# Design review: a minibinder for an Acinetobacter HTH iclR-type domain

The target is an HTH iclR-type domain-containing protein from Acinetobacter.

Target sequence: MNPNQKSVSNQVLAVGRTIGVLKFAVNETKPFQVSDVAKSVNDVNSFTVLRYIKTLIELGYIEKTTCFKYQATSLAKELINVSH

Starting binder: DAEIERIFSAVEDDINDLYDLLVERPGALSAEDRKTLEKVKAILLSLFESMEKMTAAERAANRKEIKRIAEENGKILQAIKARANQ

The two are predicted to dock like this:
């Protein structure tokens, strides 16, 4: 097992990954699953992504639609200035 | 599905907390518990991703088995967490 980590602190990685999740969510036209985000953000599993989704829900940028499905809120779209 | 979602939220928190702990204290877990943690994570991730792909009817049909697996592995995580905090 190679536990080497390079270049970016855990704090900086978490910020970058959270922003990546937000951008993914805003760019989706339909509700998405956690695993869809995990496939888009390299080197993270679904449980790591879910941690970031929970944070974005608390901040009002993501909302749950149905069981296991999520979408960006209008607040998130305003923040990112989503184009058609 | 609310109960299942709460169970998975709890196991996800425990898994993330344990890996955070390993970053802070690499020796916090015994070799055996580290191995068990990896197995439990794999099982629960696979189950979670399967549930995402199920319809509501399919989840309802499998609810008892999903709950059983999640609760059994959740108890294992709690035991690992308790040992790590001693």
């Amino acid at each position: 097992m190679n536990p080497n980590q390079k270049s970016v602190s855990n704090q900086v990685l978490a910020v970058g990954r959270t922003i990546g999740v937000l951008k993914f969510a805003v760019n989706e036209t339909k509700p998405f699953q956690v695993s869809d985000v995990a496939k888009s953000v390299n080197d993270v599993n679904s449980f790591t992504v879910l941690r970031y989704i929970k944070t974005l829900i608390e901040l009002g940028y993501i909302e749950k639609t149905t069981c296991f499905k999520y979408q960006a809120t209008s607040l998130a779209k305003e923040l990112i200035n989503v184009s058609h | 599905d609310a109960e299942i979602e709460r169970i998975f939220s709890a196991v996800e928190d425990d898994i993330n907390d344990l890996y955070d702990l390993l970053v802070e204290r690499p020796g916090a877990l015994s070799a055996e518990d580290r191995k068990t943690l990896e197995k439990v994570k794999a099982i629960l991730l696979s189950l979670f991703e399967s549930m995402e792909k199920m319809t509501a009817a399919e989840r309802a049909a499998n609810r008892k088995e999903i709950k059983r697996i999640a609760e059994e592995n959740g108890k294992i995580l709690q035991a690992i967490k308790a040992r790590a905090n001693q």

All structures and changes in binding described here are computational predictions, not measurements.

## The helix bearing target Phe47, Arg51 and Lys54

Design 1 combines p.Asp20Gly and p.Leu45Ala, and is predicted to be severely damaging. In the starting binder, Asp20 on helix 1 forms a salt bridge with target Arg51, while Leu45 on helix 2 rests against target Asn45, Ser46 and Phe47. The substitutions remove a charge and most of a hydrophobic side chain. No reliable binding arrangement emerges, and the starting binder remains the incumbent.

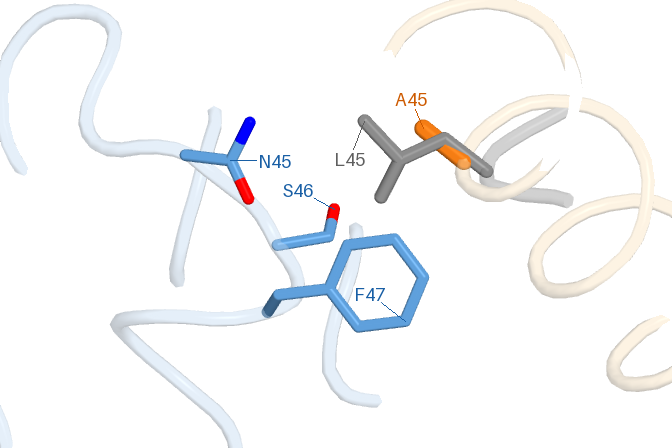
The p.Leu45Ala site with target Asn45, Ser46 and Phe47, showing the old side chain in gray, the new one in orange and target residues in blue. Only one of the repeated predictions is pictured each time, with dashes for its possible hydrogen bonds; some don't hold up in repeat predictions, and the text doesn't count them.

Design 2 carries p.Asp13Gln and p.Asp17Ser, a pair computed to be favorable. These helix 1 aspartates form salt bridges with target Lys54 and Arg51, respectively. Gln13 has no lasting target contact and Ser17 only grazes Arg51, but binder Glu12 picks up a salt bridge to Arg51 and binder Val11 reaches target Phe47. Thinning a crowded group of acids may let the remaining ones pair better. Both substitutions enter the incumbent.

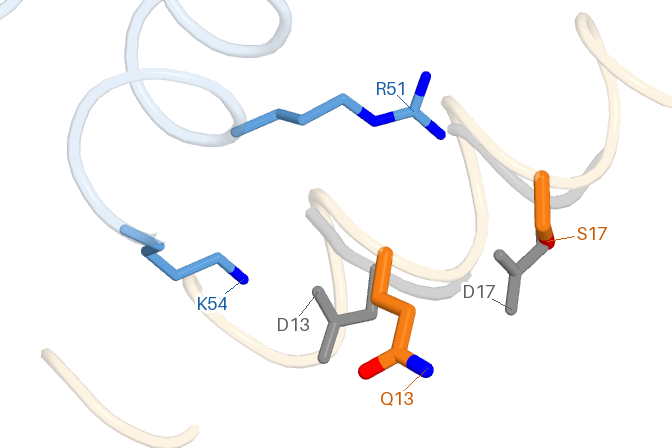
The p.Asp13Gln and p.Asp17Ser sites with target Arg51 and Lys54.

In design 3, p.Glu12Phe brings a large predicted loss. Binder Glu12, on helix 1, lies against target Phe47 and Leu50 and pairs with Arg51 and Lys54. Phenylalanine keeps the nonpolar contacts but cannot form the salt bridges. Target Phe47 also changes partners, losing binder Phe8 and Val11 and gaining Asn16 and Lys41, which suggests that the bulky ring disturbs the surrounding fit.

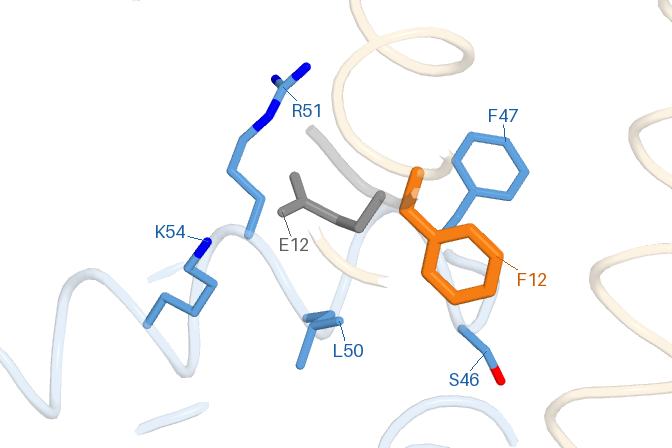
The p.Glu12Phe site with target Ser46, Phe47, Leu50, Arg51 and Lys54.

## Polar contacts at target Ser35 and Lys64, and the Phe47 patch

Design 4, with p.Glu5Gln and p.Glu52His, is computed to be highly unfavorable. Binder Glu5, early in helix 1, pairs with target Lys64, touches Cys67 and Phe68, and hydrogen-bonds to the Phe68 backbone. Binder Glu52, on helix 2, hydrogen-bonds to the backbone of target Val34 and Ser35 and to the Ser35 side chain. Histidine would struggle to reproduce that network, but the complex is too uncertain to show which substitution matters.

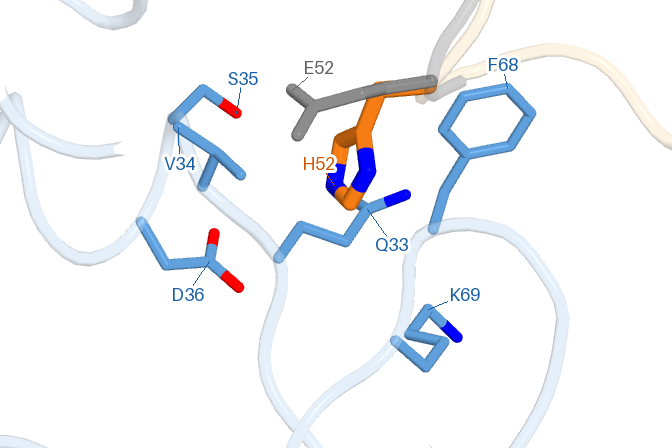
The p.Glu52His variant overlaid on the earlier design's pose, with target Gln33, Val34, Ser35, Asp36, Phe68 and Lys69.

Pairing p.Asn16Trp with p.Glu52Ser in design 5 gives a heavy predicted loss. Binder Asn16, on helix 1, hydrogen-bonds to the backbone of target Phe47 and lies against Arg51. Tryptophan may be too large for that site, and serine is probably too short to make the hydrogen bonds of binder Glu52. Without a dependable model of the complex, both explanations remain conjecture.

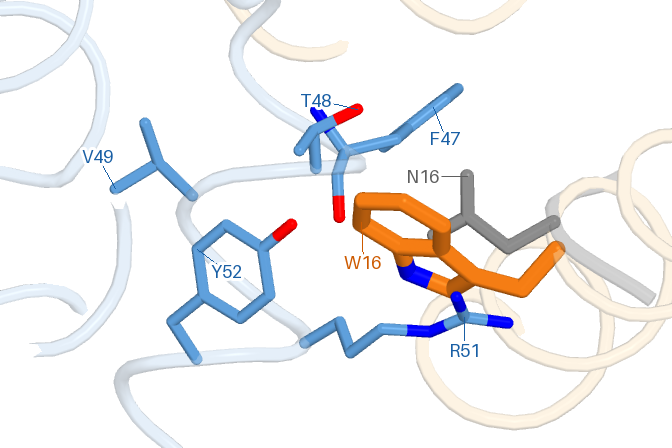
The p.Asn16Trp variant superimposed on the earlier design's pose, with target Phe47, Thr48, Val49, Arg51 and Tyr52.

Design 6 introduces p.Leu44Tyr and p.Leu45Ser and is predicted to be very damaging. Both helix 2 leucines contact target Phe47 in the incumbent. Making one larger and the other small and polar plausibly spoils the hydrophobic surface that receives the ring, although the variant cannot be placed on the target with any certainty.

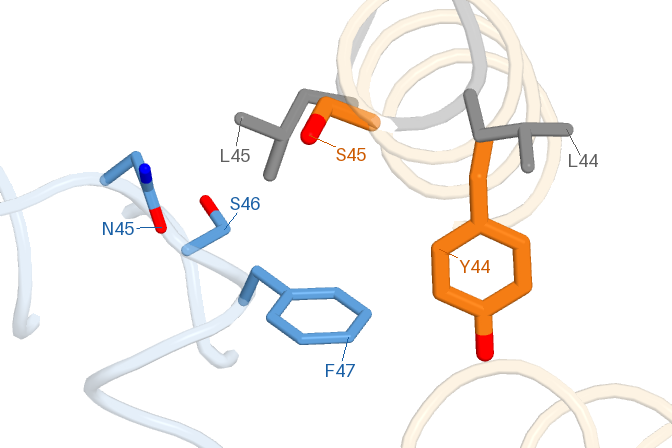
The p.Leu44Tyr and p.Leu45Ser sites with target Asn45, Ser46 and Phe47.

The combination of p.Glu5Gln and p.Glu12Ser in design 7 is predicted to be tolerated, with no clear change, so the incumbent stays. Binder Gln5 replaces the salt bridge to target Lys64 with a hydrogen bond and still touches Cys67 and Phe68. Binder Ser12 retains only the contact with target Phe47. Neither charge appears essential here, which points to p.Glu52His as the likelier problem in design 4.

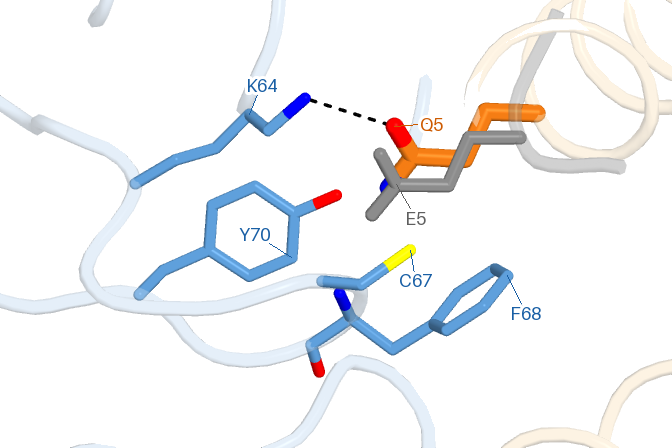
The p.Glu5Gln site with target Lys64, Cys67, Phe68 and Tyr70.

Design 8 has p.Leu45Ser alone, and the computed effect is strongly unfavorable. Serine loses the leucine's hold on target Asn45, Ser46 and Phe47. The binder shifts, and distant interactions go too, including the salt bridge from its Glu12 to target Arg51. Binder Leu45 therefore looks like a hydrophobic anchor, and its replacement could be enough to account for design 6.

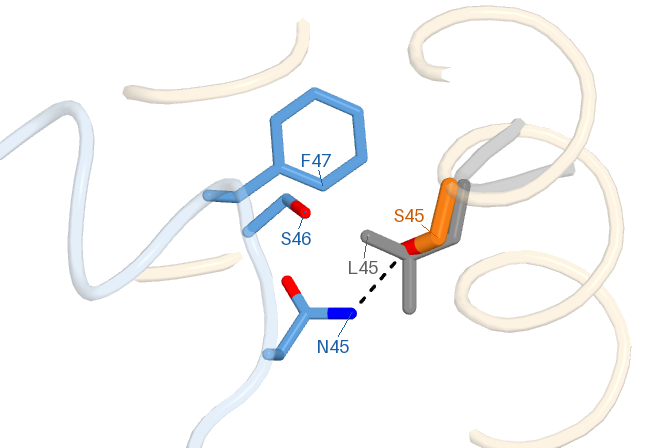
The p.Leu45Ser site with target Asn45, Ser46 and Phe47.

## The surface around target Phe68 and the periphery of the interface

Design 9 joins p.Val23Glu to p.Phe48Tyr, at a large predicted loss. Binder Val23, late in helix 1, makes a backbone hydrogen bond to target Lys6. Binder Phe48, on helix 2, sits among target Val34, Ser46, Phe47, Leu50 and Phe68. The pair adds a charge at the edge and a hydroxyl at the center, and no trustworthy complex is obtained to distinguish their effects.

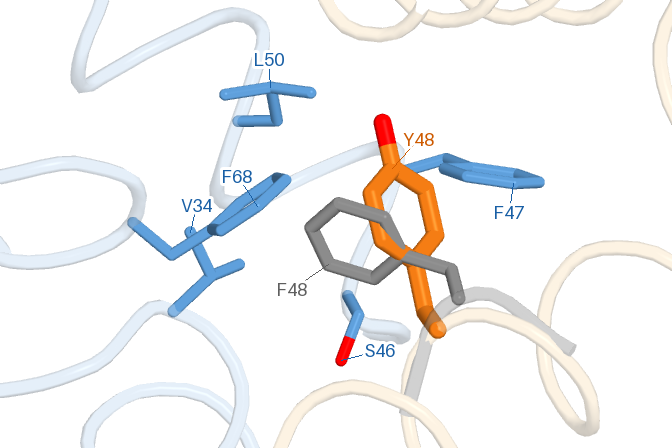
The p.Phe48Tyr variant overlaid on the earlier design's pose, with target Val34, Ser46, Phe47, Leu50 and Phe68.

In design 10, p.Phe8Val is predicted to be advantageous. The helix 1 phenylalanine contacts target Phe47, whereas the smaller valine contacts target Phe68. Binder Ile4 and Glu52 also meet Phe68, binder Glu5 lets go of it, and binder Asn16 settles against target Phe47. A compact hydrophobic side chain may let the helix sit better across these aromatic residues. Val8 joins the incumbent.

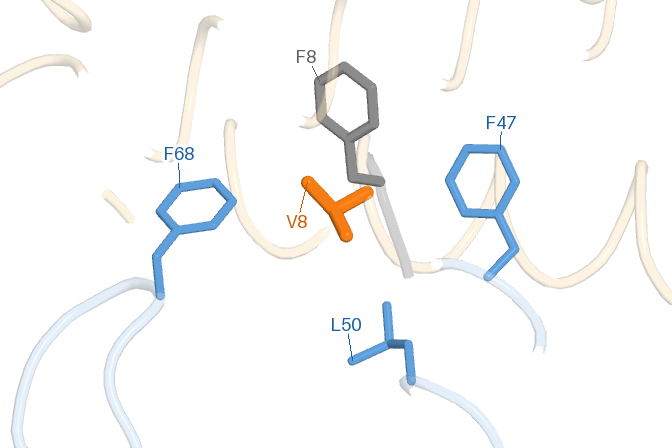
The p.Phe8Val site with target Phe47, Leu50 and Phe68.

Design 11 makes only p.Val23Glu, which is computed to be highly unfavorable. In this incumbent, binder Val23 merely brushes target Asn10. Glutamate finds no stable partner, and the binder adopts a different orientation. So faint a contact does not explain the size of the effect, but the result suggests that this substitution could account for design 9.

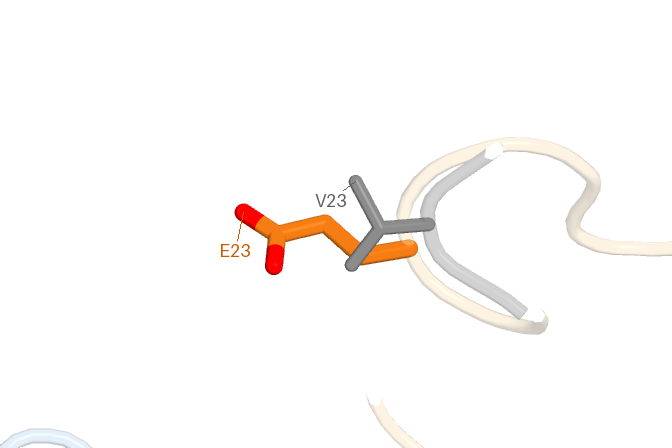
The p.Val23Glu site with the old binder overlaid on the new pose, and no target residue near enough to be drawn.

Design 12, carrying p.Asp20Phe and p.Leu45Ala, is predicted to be severely damaging. Phenylalanine cannot replace the salt bridge from binder Asp20 to target Arg51, and alanine offers target Phe47 little surface. As in design 1, the binder has no well-defined placement. The shared shortening of binder Leu45 is a plausible cause, leaving the importance of Asp20 unresolved.

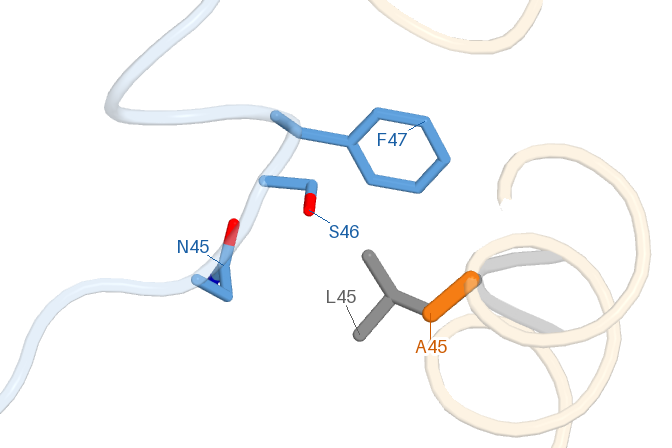
The p.Leu45Ala variant superimposed on the earlier design's pose, with target Asn45, Ser46 and Phe47.

With p.Val23His and p.Glu52Ile, design 13 shows a large predicted loss. Binder His23 makes no persistent target contact. Isoleucine cannot supply the side-chain hydrogen bonds that binder Glu52 makes to target Val34 and Ser35, and in a different binding arrangement it lies against target Leu50 and Arg51 instead. Losing that polar anchor may release the binder, though the change at position 23 could also contribute.

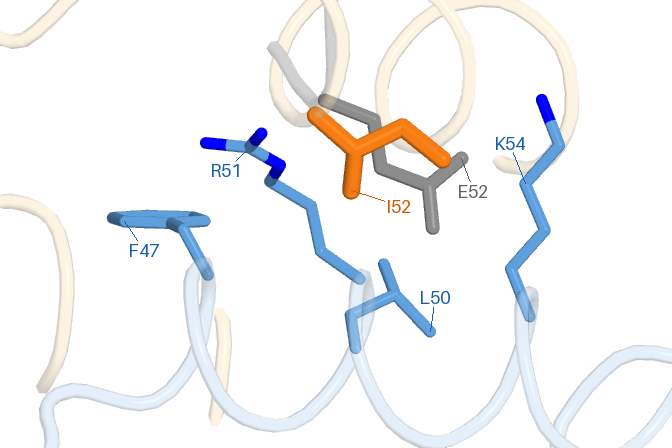
The p.Glu52Ile site with the old binder overlaid on the new pose, showing target Phe47, Leu50, Arg51 and Lys54.

Design 14 pairs p.Ile15Leu with p.Glu52Leu and is computed to be very unfavorable. The first substitution reshapes a helix 1 contact with target Phe47, and the second puts a hydrocarbon where target Val34 and Ser35 offer hydrogen bonds. The resulting complex is too uncertain to interpret. Every replacement of binder Glu52 so far accompanies a large predicted loss, but always alongside another substitution.

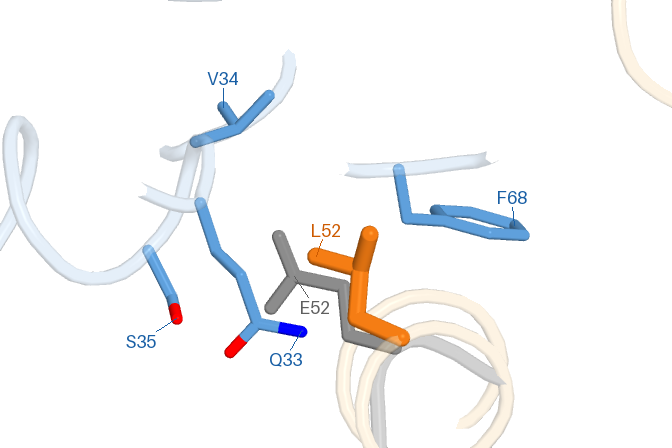
The p.Glu52Leu variant overlaid on the earlier design's pose, with target Gln33, Val34, Ser35 and Phe68.

## Helix 1 along target Phe47, Leu50 and Phe68

Design 15 contains p.Glu12Val, which is predicted to be damaging, though less so than phenylalanine was in design 3. Valine keeps the contact with target Phe47 but loses Leu50 and the salt bridge to Lys54. Binder Ile4 and Val8 also separate from target Phe68, and binder Val11 from Phe47. The branched side chain may disturb how helix 1 sits.

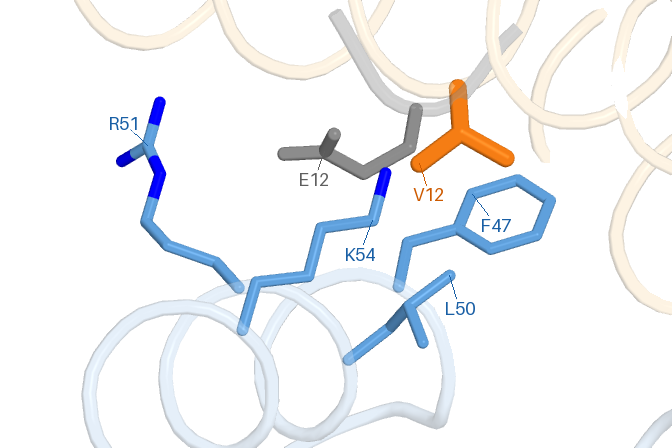
The p.Glu12Val site with target Phe47, Leu50, Arg51 and Lys54.

In design 16, p.Glu12Ser is predicted to be tolerated, leaving the incumbent in place. Like valine, serine touches only target Phe47, and binder Val11 again loses that ring. However, binder Ile4 and Val8 stay against target Phe68. The missing salt bridge is thus unlikely to explain the results with valine and phenylalanine; hydrophobic bulk at this partly polar site is a better candidate.

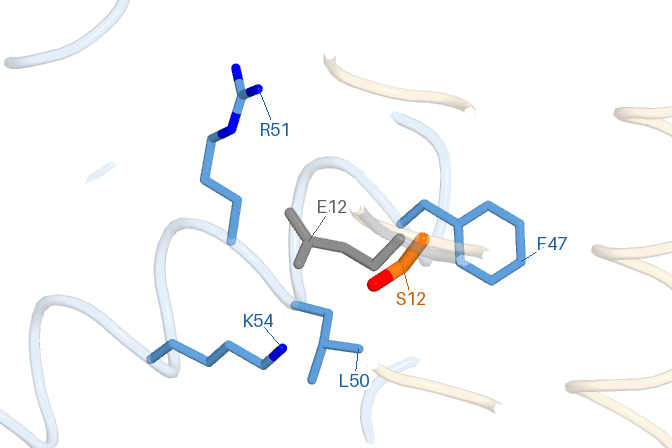
The p.Glu12Ser site with target Phe47, Leu50, Arg51 and Lys54.

Design 17 brings together p.Asp1Thr and p.Ile4Val, with a steep predicted loss. Binder Asp1, in the N-terminal loop, only skims target Cys67, while binder Ile4 on helix 1 leans on target Phe68. Valine may weaken the latter contact, but no credible complex is predicted, and these modest contacts do not explain so large an effect.

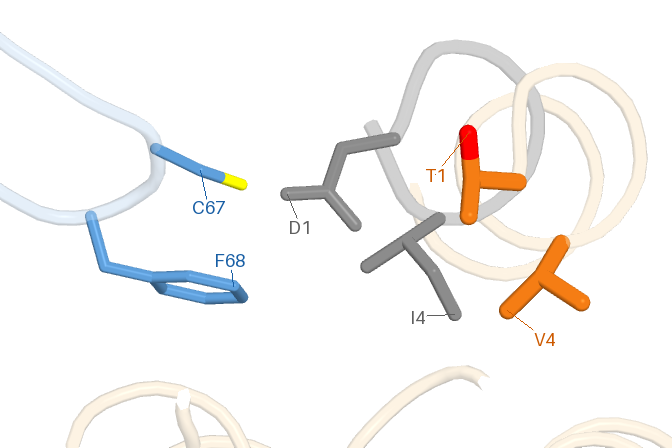
The p.Asp1Thr and p.Ile4Val variant superimposed on the earlier design's pose, with target Cys67 and Phe68.

## The aromatic contacts with target Phe47 and Phe68

Design 18, with p.Leu18Val and p.Ala79Glu, yields a predicted gain. Neither original residue has a consistent target contact. Binder Val18 on helix 1 now touches target Phe47, while binder Glu79 on helix 3 remains outside the interface. The binder shifts: its Glu12 pairs with target Lys64 and hydrogen-bonds to Tyr70, and its Val8 reaches target Cys67. Binder Ile4, Glu5 and Ser9 give up contacts with target Phe68, Lys64 and Lys54, respectively. The new seating may explain the gain, but neither substitution can be credited separately. Both are carried forward.

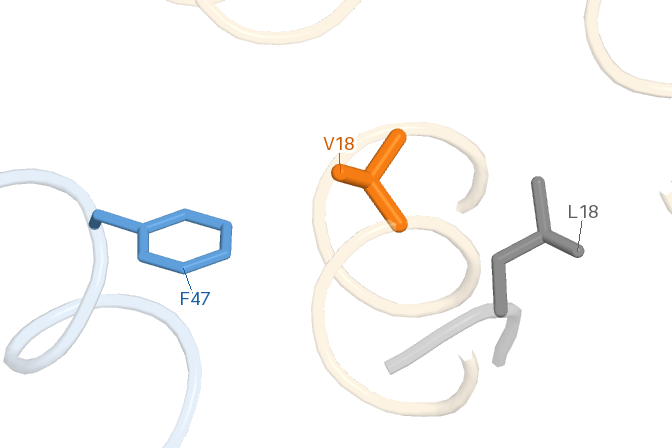
The p.Leu18Val site with the old binder overlaid on the new pose, showing target Phe47.

Design 19 applies p.Phe48Tyr alone and is computed to be favorable, becoming the incumbent. Tyrosine preserves the ring's contacts with target Val34, Leu50 and Phe68. Binder Tyr19 gains a contact with target Thr48, and binder Glu52 loses a hydrogen bond to target Gln33. No partner is evident for the new hydroxyl, so the contacts do not fully explain the gain. The contrast with design 9 may reflect the absence of p.Val23Glu, the shifted binder, or both.

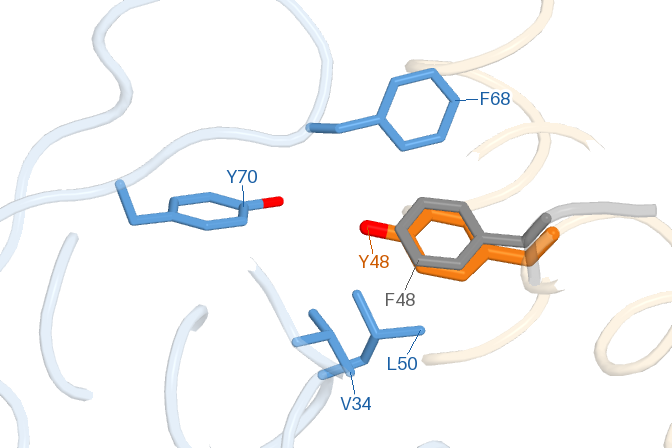
The p.Phe48Tyr site with target Val34, Leu50, Phe68 and Tyr70.

## The resulting interface

Design 19 is the best overall, with a confidently modelled interface and a large predicted gain over the start. It carries p.Phe8Val, p.Asp13Gln, p.Asp17Ser, p.Leu18Val, p.Phe48Tyr and p.Ala79Glu.

Final binder: DAEIERIVSAVEQDINSVYDLLVERPGALSAEDRKTLEKVKAILLSLYESMEKMTAAERAANRKEIKRIAEENGKILQEIKARANQ

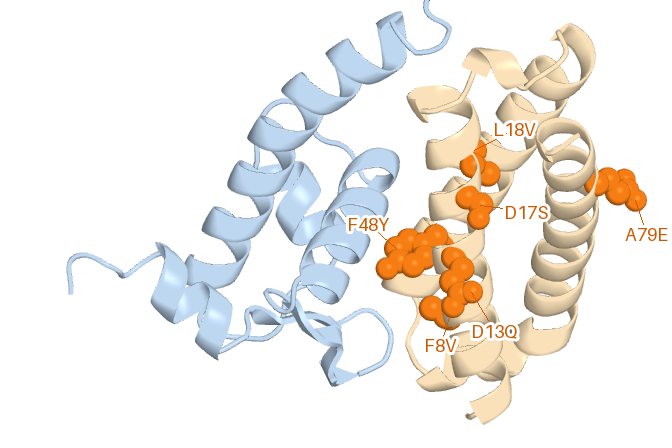
The whole final complex, with the target in pale blue, the binder in pale orange and side chains that differ from the start as orange spheres.

The predictions favor a hydrophobic surface fitted around target Phe47 and Phe68. Binder Ile15, Val18, Tyr19, Lys41 and Leu45 surround Phe47, with the leucine at 45 best supported as an anchor. Near Phe68, they favor a compact valine at binder position 8 and an aromatic ring at 48, where tyrosine also covers target Val34 and Leu50.

Among polar contacts, the predictions favor keeping binder Glu52 against target Val34 and Ser35, although it is never changed alone. Binder Asn16 and Asp20 engage target Arg51, but their individual value is unknown. Binder position 12 accepts glutamate or serine before the shift in design 18; afterward, glutamate engages target Lys64 and Tyr70 and is the safer choice. Neutral polar residues at binder positions 13 and 17 are favored together, despite the salt bridges they give up.

The predictions argue against shortening binder Leu45, placing valine or phenylalanine at position 12, or introducing glutamate at 23, and they advise caution with Asp1 and Ile4. Overall, they favor well-fitted nonpolar contacts and a precisely placed hydrogen-bond network over pairing an acid with every nearby positive charge.